Researcher: The target is the T3SS negative regulator GrlR from an Acidobacteriota bacterium, possibly just one domain of it.

Target sequence: MQMVDGFWTAVFKGGAGQEHGVVVFTKGKIFGGDSVHTYIGNYEGEPNIKGKIAVHQFASGPNVMGVRGDYEIEFKSEKVQDKNIEAQGQQVGNPGNRLLIRLTRQADLP

Starting minibinder: MNLSEIFGEAAMSALFELARFLQKIPDEDVIREIAREFREELKRLGPEGLHEIVKSLIEKYKKYAEN

Predicted starting complex, target first:
């Protein structure tokens, strides 16, 4: 079990707004979503993590990065604590489109 | 709780269930295959199929899980 493994709530801040979601880290994989998108990805490293997230739009609604449809994000943590993670991300293929990520742990995994 | 809240809660419960199941799988190659199948099925069925996808994957791969 890696240090970051768990169930987290997320605040995403991008060029087009701020939204909330949920994220689960488990054994190098990321699963999550919000009311409009699913997140599926991977992470590596400890204590700091980096990875990629595929974002799939399944409904109409706001997108913090101003992107319509499907896209990928690369991210890297800047601060990792037991209950808080701060990270930055950027759109793959459009690195000027950036995202601030703040995670708060809601539960451990067994 | 309204239907949209219940639907969102069910999706999150399914993701948590998958995560707990993956913690029981010692073989990293099996975990990678589960993740690949999950991504493919989710793309095909969409988020409304999430619960059934997770349930199907757990059943298919339970023989690789440790108690």
């Amino acid at each position: 079990m890696q240090m970051v493994d768990g169930f987290w709530t997320a605040v995403f801040k991008g060029g087009a707004g701020q939204e909330h979601g949920v994220v689960v880290f488990t054994k190098g994989k990321i699963f999550g979503g919000d009311s409009v998108h699913t997140y599926i990805g991977n992470y590596e490293g400890e204590p700091n993590i980096k990875g990629k997230i595929a974002v799939h739009q399944f409904a109409s609604g706001p997108n913090v990065m101003g992107v319509r449809g499907d896209y990928e994000i690369e991210f890297k943590s800047e601060k990792v604590q037991d209950k808080n993670i701060e990270a930055q991300g950027q759109q793959v293929g459009n690195p000027g489109n950036r995202l601030l990520i703040r995670l708060t742990r809601q539960a451990d995994l067994p | 709780m309204n239907l949209s809240e219940i639907f969102g809660e069910a999706a999150m419960s399914a993701l948590f269930e998958l995560a707990r199941f993956l913690q029981k799988i010692p073989d990293e190659d099996v975990i990678r295959e589960i993740a690949r199948e999950f991504r493919e099925e989710l793309k095909r069925l969409g988020p409304e199929g999430l619960h059934e996808i997770v349930k199907s994957l757990i059943e298919k791969y339970k023989k690789y899980a440790e108690n």

Modeller: All structures and binding outcomes here are computed predictions, not assay results.

Researcher: Is the M12→I/R39→K variant worth pursuing for binding?

Modeller: Yes, it is predicted to bind better, and becomes the template. The starting binder has no reliable placement on the target. Now I12, in its first helix, rests against target F7, and K39, in its second, against target I40. Both likely offer hydrophobic contact, lysine through its carbon chain, but neither earns credit alone.

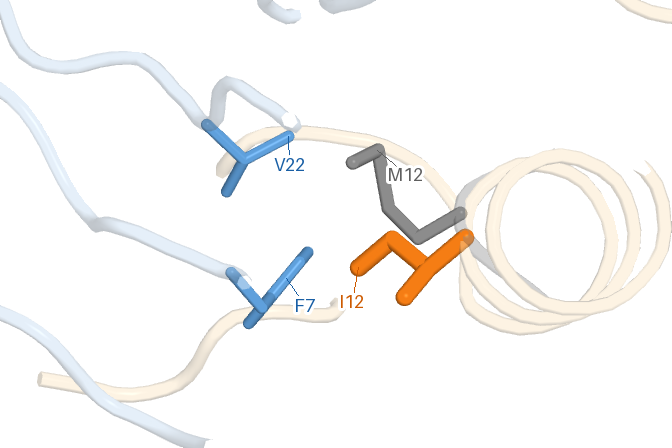
M12→I beside target F7 and V22, with old side chains gray, new ones orange and target residues blue. Dashes in these pictures mark polar contacts in a single prediction; the discussion ignores those that don't recur across predictions.

Researcher: Does I6→W/L15→M/A35→M/I58→V hold on to the target more tightly?

Modeller: Seemingly yes, with a large predicted gain, so it becomes the template. In the binder's opening loop, W6 trades target H20 and a backbone hydrogen bond with S35 for V22 and G33. Binder M15 moves from target G32 to V22 and F31, M35 adds F31 to its K29 contact, and position 58 stays off the interface. Covering these hydrophobic strand residues probably outweighs contacts lost elsewhere.

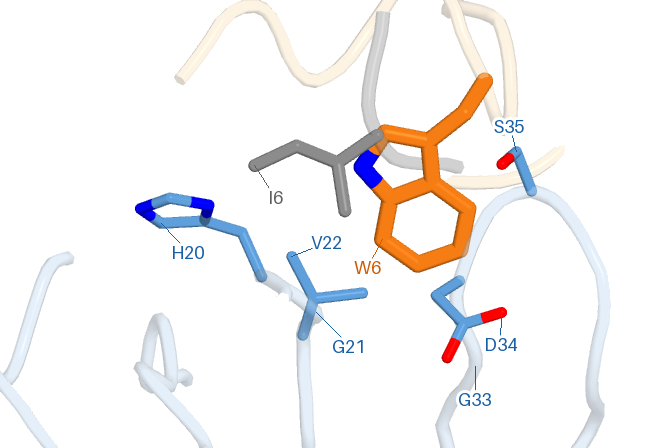
I6→W among target H20, G21, V22, G33, D34 and S35.

Researcher: Tell me plainly whether F16→L/L18→F/L22→I/Q23→G helps or harms binding.

Modeller: Harms, badly, in the prediction, so the template stays. No dependable pose remains. In the template's first helix, F16 meets target F7 and P110, L18 meets F31, Q23 meets L109, and L22 only grazes the surface. Losing an aromatic ring or putting glycine in a helix could each contribute.

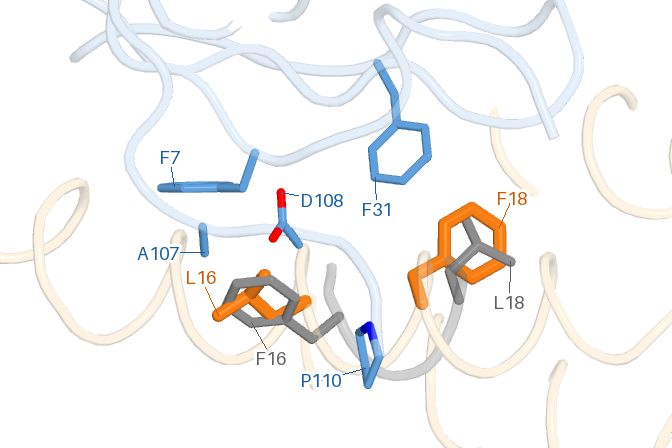
F16→L and L18→F near target F7, F31 and P110.

Researcher: Does F16→Y/L22→E/M35→Q/L42→F weaken or strengthen the association?

Modeller: Weakens it greatly in the model, and we drop it. The placement becomes uncertain. Binder F16 and M35 gain polar groups where they face target F7 and F31, which may suit those rings poorly. Position 22 also gains a charge, and 42 adds bulk against target T38.

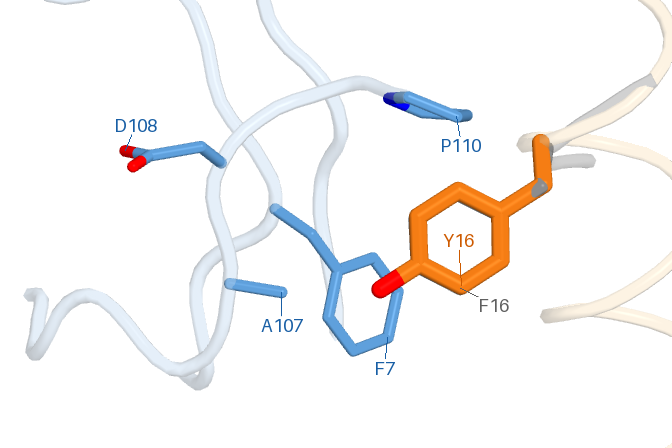
F16→Y laid onto the template's pose, near target F7, A107 and P110.

Researcher: How does binding shift, if at all, with M15→Q/R32→D/L45→K?

Modeller: Predicted binding shifts sharply upward, making this the template. Binder R32 had no lasting contact, whereas D32 forms a salt bridge with target K29. Replacing a like charge with an opposite one is a plausible cause, though untested alone. Binder Q15 keeps target F31 but releases V22, M35 gains I40, and position 45 stays clear. Binder K43 loses its salt bridge with target D70.

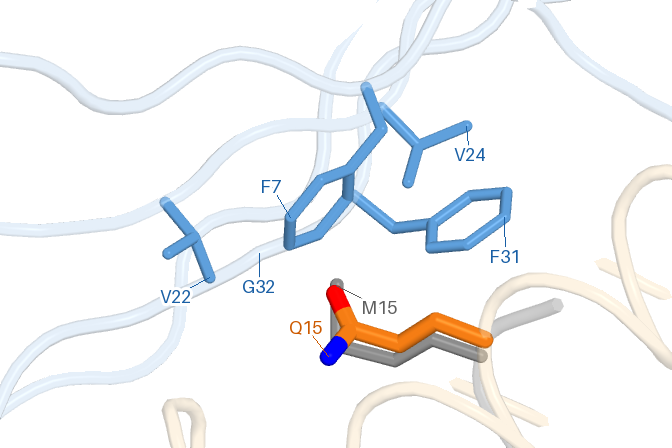
M15→Q near target V22, V24 and F31.

Researcher: Is Q23→Y/L42→S worth pursuing?

Modeller: No, it is predicted to bind far worse, and we keep the template. Binder Y23 turns glancing contacts into packing against target M1, K27 and L109, and hydrogen-bonds to D5. But the small S42 loses target T38, and binder W6 slips off V22, G32 and G33. New contacts at the edge apparently cannot repay those losses on the strands.

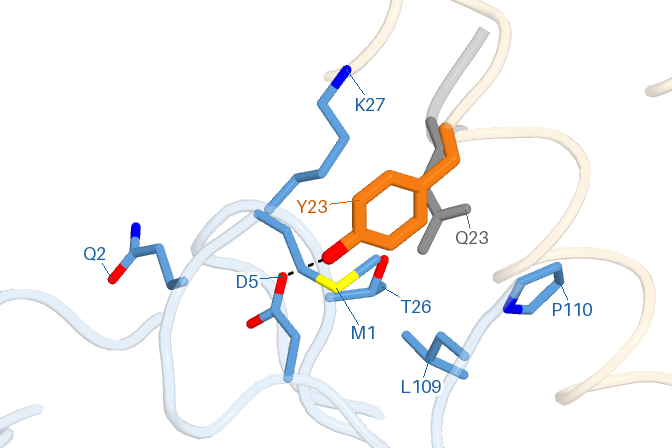
Q23→Y near target M1, D5, K27 and L109.

Researcher: Does S4→A/K43→S grip the target more tightly?

Modeller: Seemingly not; its modelled grip loosens a great deal, so it is set aside. Binder S4, in the opening loop, lay against target D34 and S35, while alanine makes no consistent contact. Binder K43 lay against target H56, which serine hardly reaches. Lost reach may matter, though contacts rearrange elsewhere too.

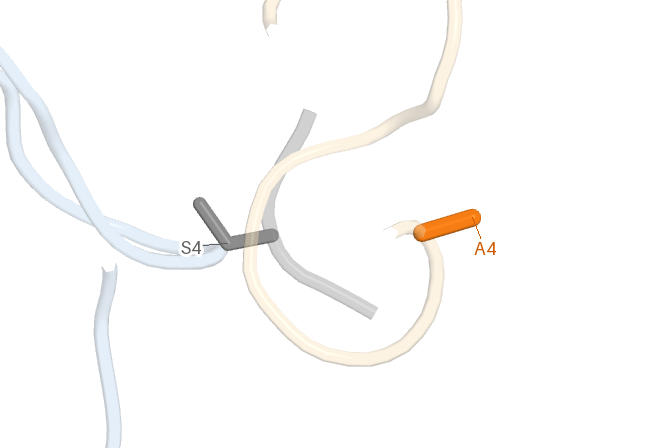
S4→A with the old binder laid onto the new pose, and no target residue near enough to draw.

Researcher: Plainly, does Q15→K/I25→V/E28→A help or harm?

Modeller: Harms predicted binding severely, so the template stands. Binder K15 keeps target F31 and adds V24, V25 gains a backbone hydrogen bond to target K27, and position 28 remains out of contact. Those contacts don't explain the drop. Placing a charge against hydrophobic residues might, as might binder W6 leaving target V22 and M35 leaving I40.

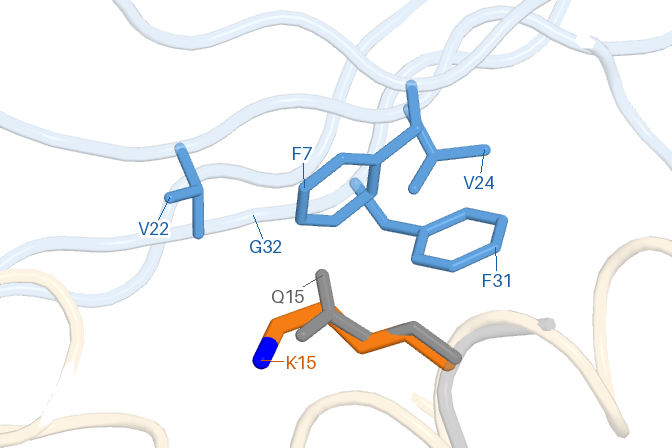
Q15→K near target V22, V24 and F31.

Researcher: Does M35→Y/K39→M weaken or strengthen the association?

Modeller: Weakens it drastically in the prediction, and neither mutation is kept. The binder no longer settles convincingly. Its M35 fitted against target K29, F31 and I40, with K39 also on I40. A rigid ring may fit there less easily than flexible methionine, but losing the lysine could matter as much.

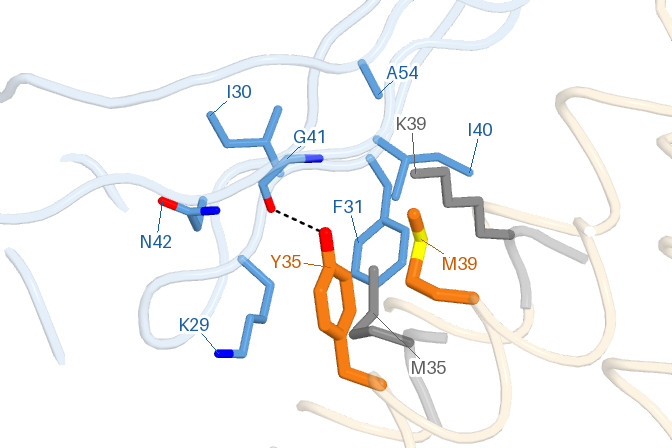
M35→Y and K39→M near target K29, F31 and I40.

Researcher: How does binding shift with F7→V/L22→F/K39→E/L42→K?

Modeller: Steeply downward, as computed, so the template is unchanged. There is no trustworthy pose. The binder loses its F7 ring over target G21 and V22, reverses the charge beside target I40, and gains a charge beside T38. Its lightly touching L22 also grows. Any of these could be responsible.

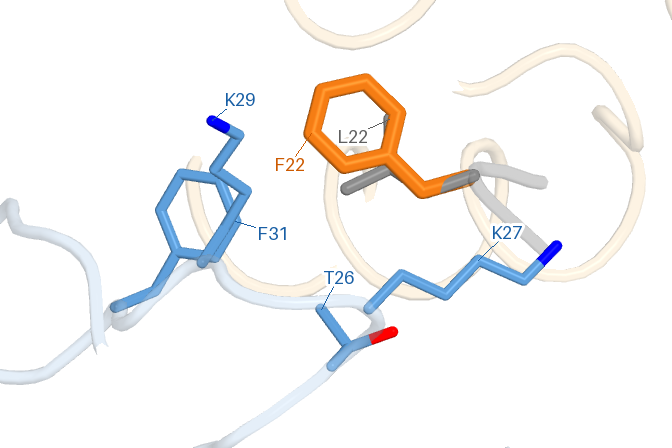
L22→F near target T26, K27, K29 and F31.

Researcher: Is E5→Q/M35→L/K39→E/K43→F worth pursuing?

Modeller: No, expected binding is far worse, and we discard it. Its position on the target is unresolved. Binder E5 only brushed target F58, so I suspect the second helix, where branched leucine replaces M35 and the lysines facing target I40 and H56 both disappear.

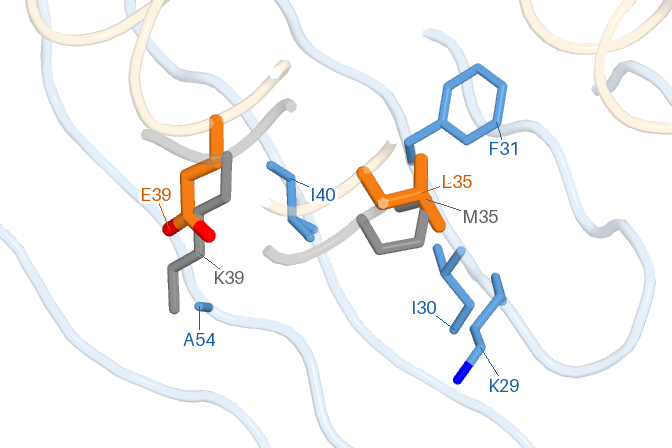
M35→L and K39→E near target K29, F31 and I40.

Researcher: Does S4→L/I31→L/P47→K hold on more tightly?

Modeller: Seemingly not; the predicted grip is much looser, so we retain the template. Binder position 4 again loses target D34 and S35. In the second helix, L31 keeps target K27 but loses K29, suggesting that branching matters there. In the third, K47 touches target F58 as proline did.

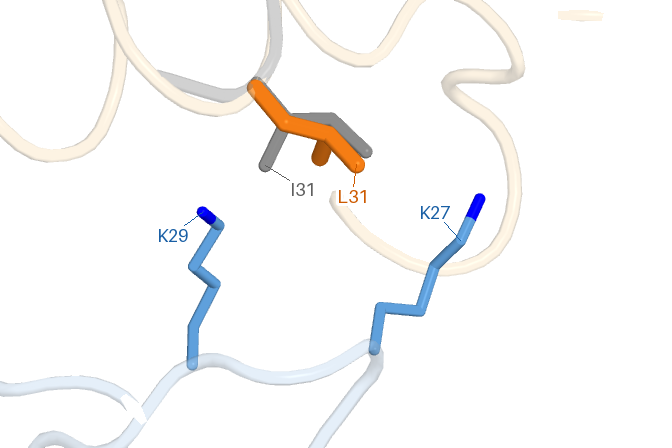
I31→L beside target K27 and K29.

Researcher: Tell me whether E5→G helps or harms.

Modeller: Helps, according to the prediction, and this becomes the template. Binder E5 skimmed target F58, and glycine has no stable contact. Its neighbours move, though: binder W6 exchanges target V22 and D34 for F58 and a hydrogen bond to T38, while binder F7 gains D34. Glycine's flexibility probably lets the loop seat its rings better.

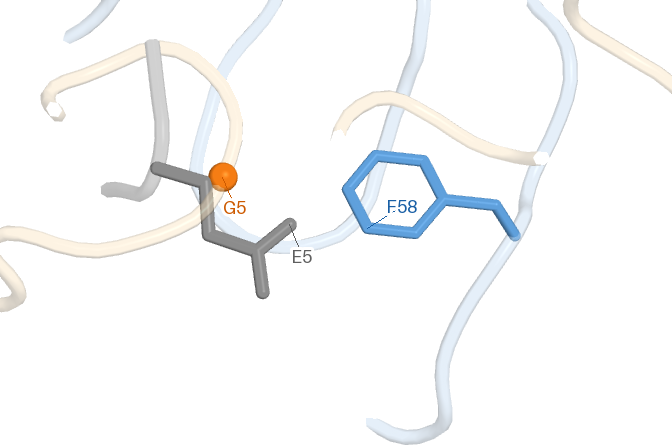
E5→G near target F58.

Researcher: Does F7→I/L18→Y/M35→A weaken or strengthen the association?

Modeller: Weakens it in the model, so the glycine design remains the template. Binder F7 covered target G21, V22, D34 and S35, whereas isoleucine scarcely touches V22. Binder Y18 keeps target F31, but A35 loses it, and W6 gives up its new hydrogen bond and F58 contact. The smaller side chains likely leave the surface underfilled.

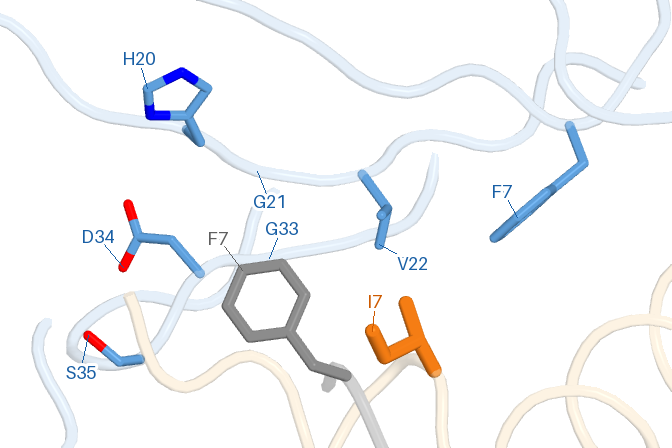
F7→I near target G21, V22, D34 and S35.

Researcher: How does binding shift with E28→R?

Modeller: It doesn't shift appreciably in the prediction, and the template keeps E28. Neither side chain, early in the second helix, engages the target steadily, which may explain why reversing the charge matters so little. Binder R20 loses target P110 without evident cost.

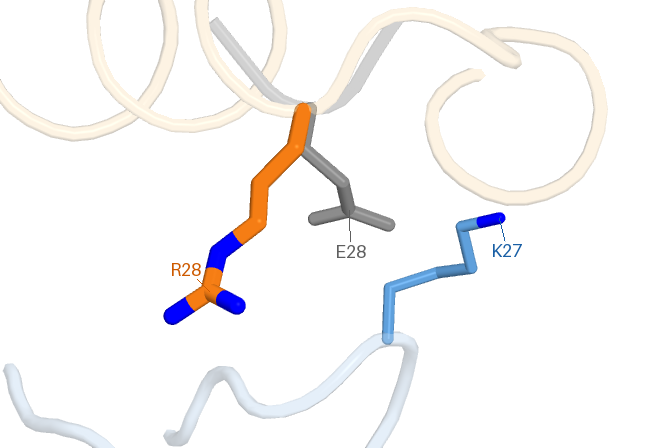
E28→R near target K27.

Researcher: Is I12→V/L18→V/I31→L/K39→I worth pursuing?

Modeller: No, it is predicted to bind far worse and is not kept. No credible pose emerges. The valines shorten the binder's reach toward target F7 and F31, L31 changes shape beside target K27 and K29, and I39 removes the lysine over target I40. Hydrophobicity alone seems insufficient without the fit.

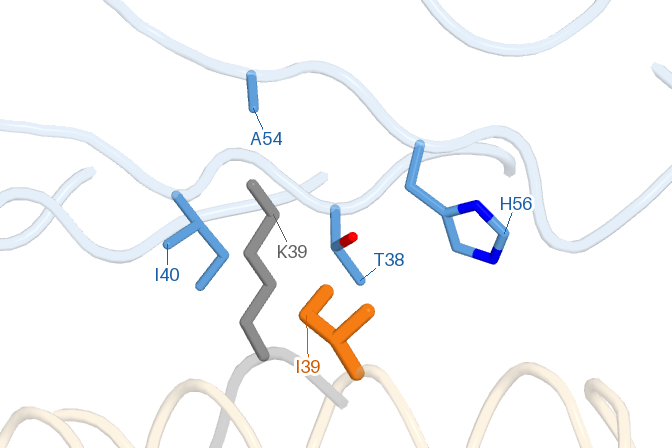
K39→I near target T38, I40, A54 and H56.

Researcher: Which design is best overall?

Modeller: The one completed by E5→G, with a confident modelled interface and far better predicted binding than the start. It carries E5→G/I6→W/M12→I/L15→Q/R32→D/A35→M/R39→K/L45→K/I58→V.

Its sequence: MNLSGWFGEAAISAQFELARFLQKIPDEDVIDEIMREFKEELKRKGPEGLHEIVKSLVEKYKKYAEN

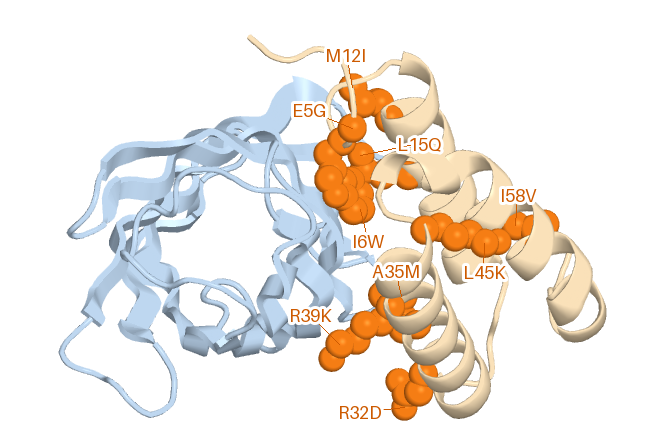
The whole final complex, target pale blue and binder pale orange, with side chains that differ from the start as orange spheres.

Researcher: What does this target want from a binder?

Modeller: The predictions favor close-fitting cover of its strands. In the binder's loop, that means flexible G5 followed by aromatic W6 and F7, spanning target G21, V22, G32 to S35, T38 and F58.

In the first helix, they favor hydrophobic I12 and F16 on target F7, with F16 also reaching the tail around L109. Neutral Q15 and hydrophobic L18 meet target F31.

In the second helix, they favor I31 and acidic D32 at target K29, flexible M35 and aromatic F38 on target F31, L42 on target T38, and long lysines at 39 and 43 against target I40 and H56.

They disfavor shrinking these side chains, adding charge at binder position 15, and replacing binder S4, F16, L22, M35 or K39. Those warnings all come from combined mutations, so individual blame is uncertain. Only the benefit of G5 and the indifference to arginine at 28 rest on single changes.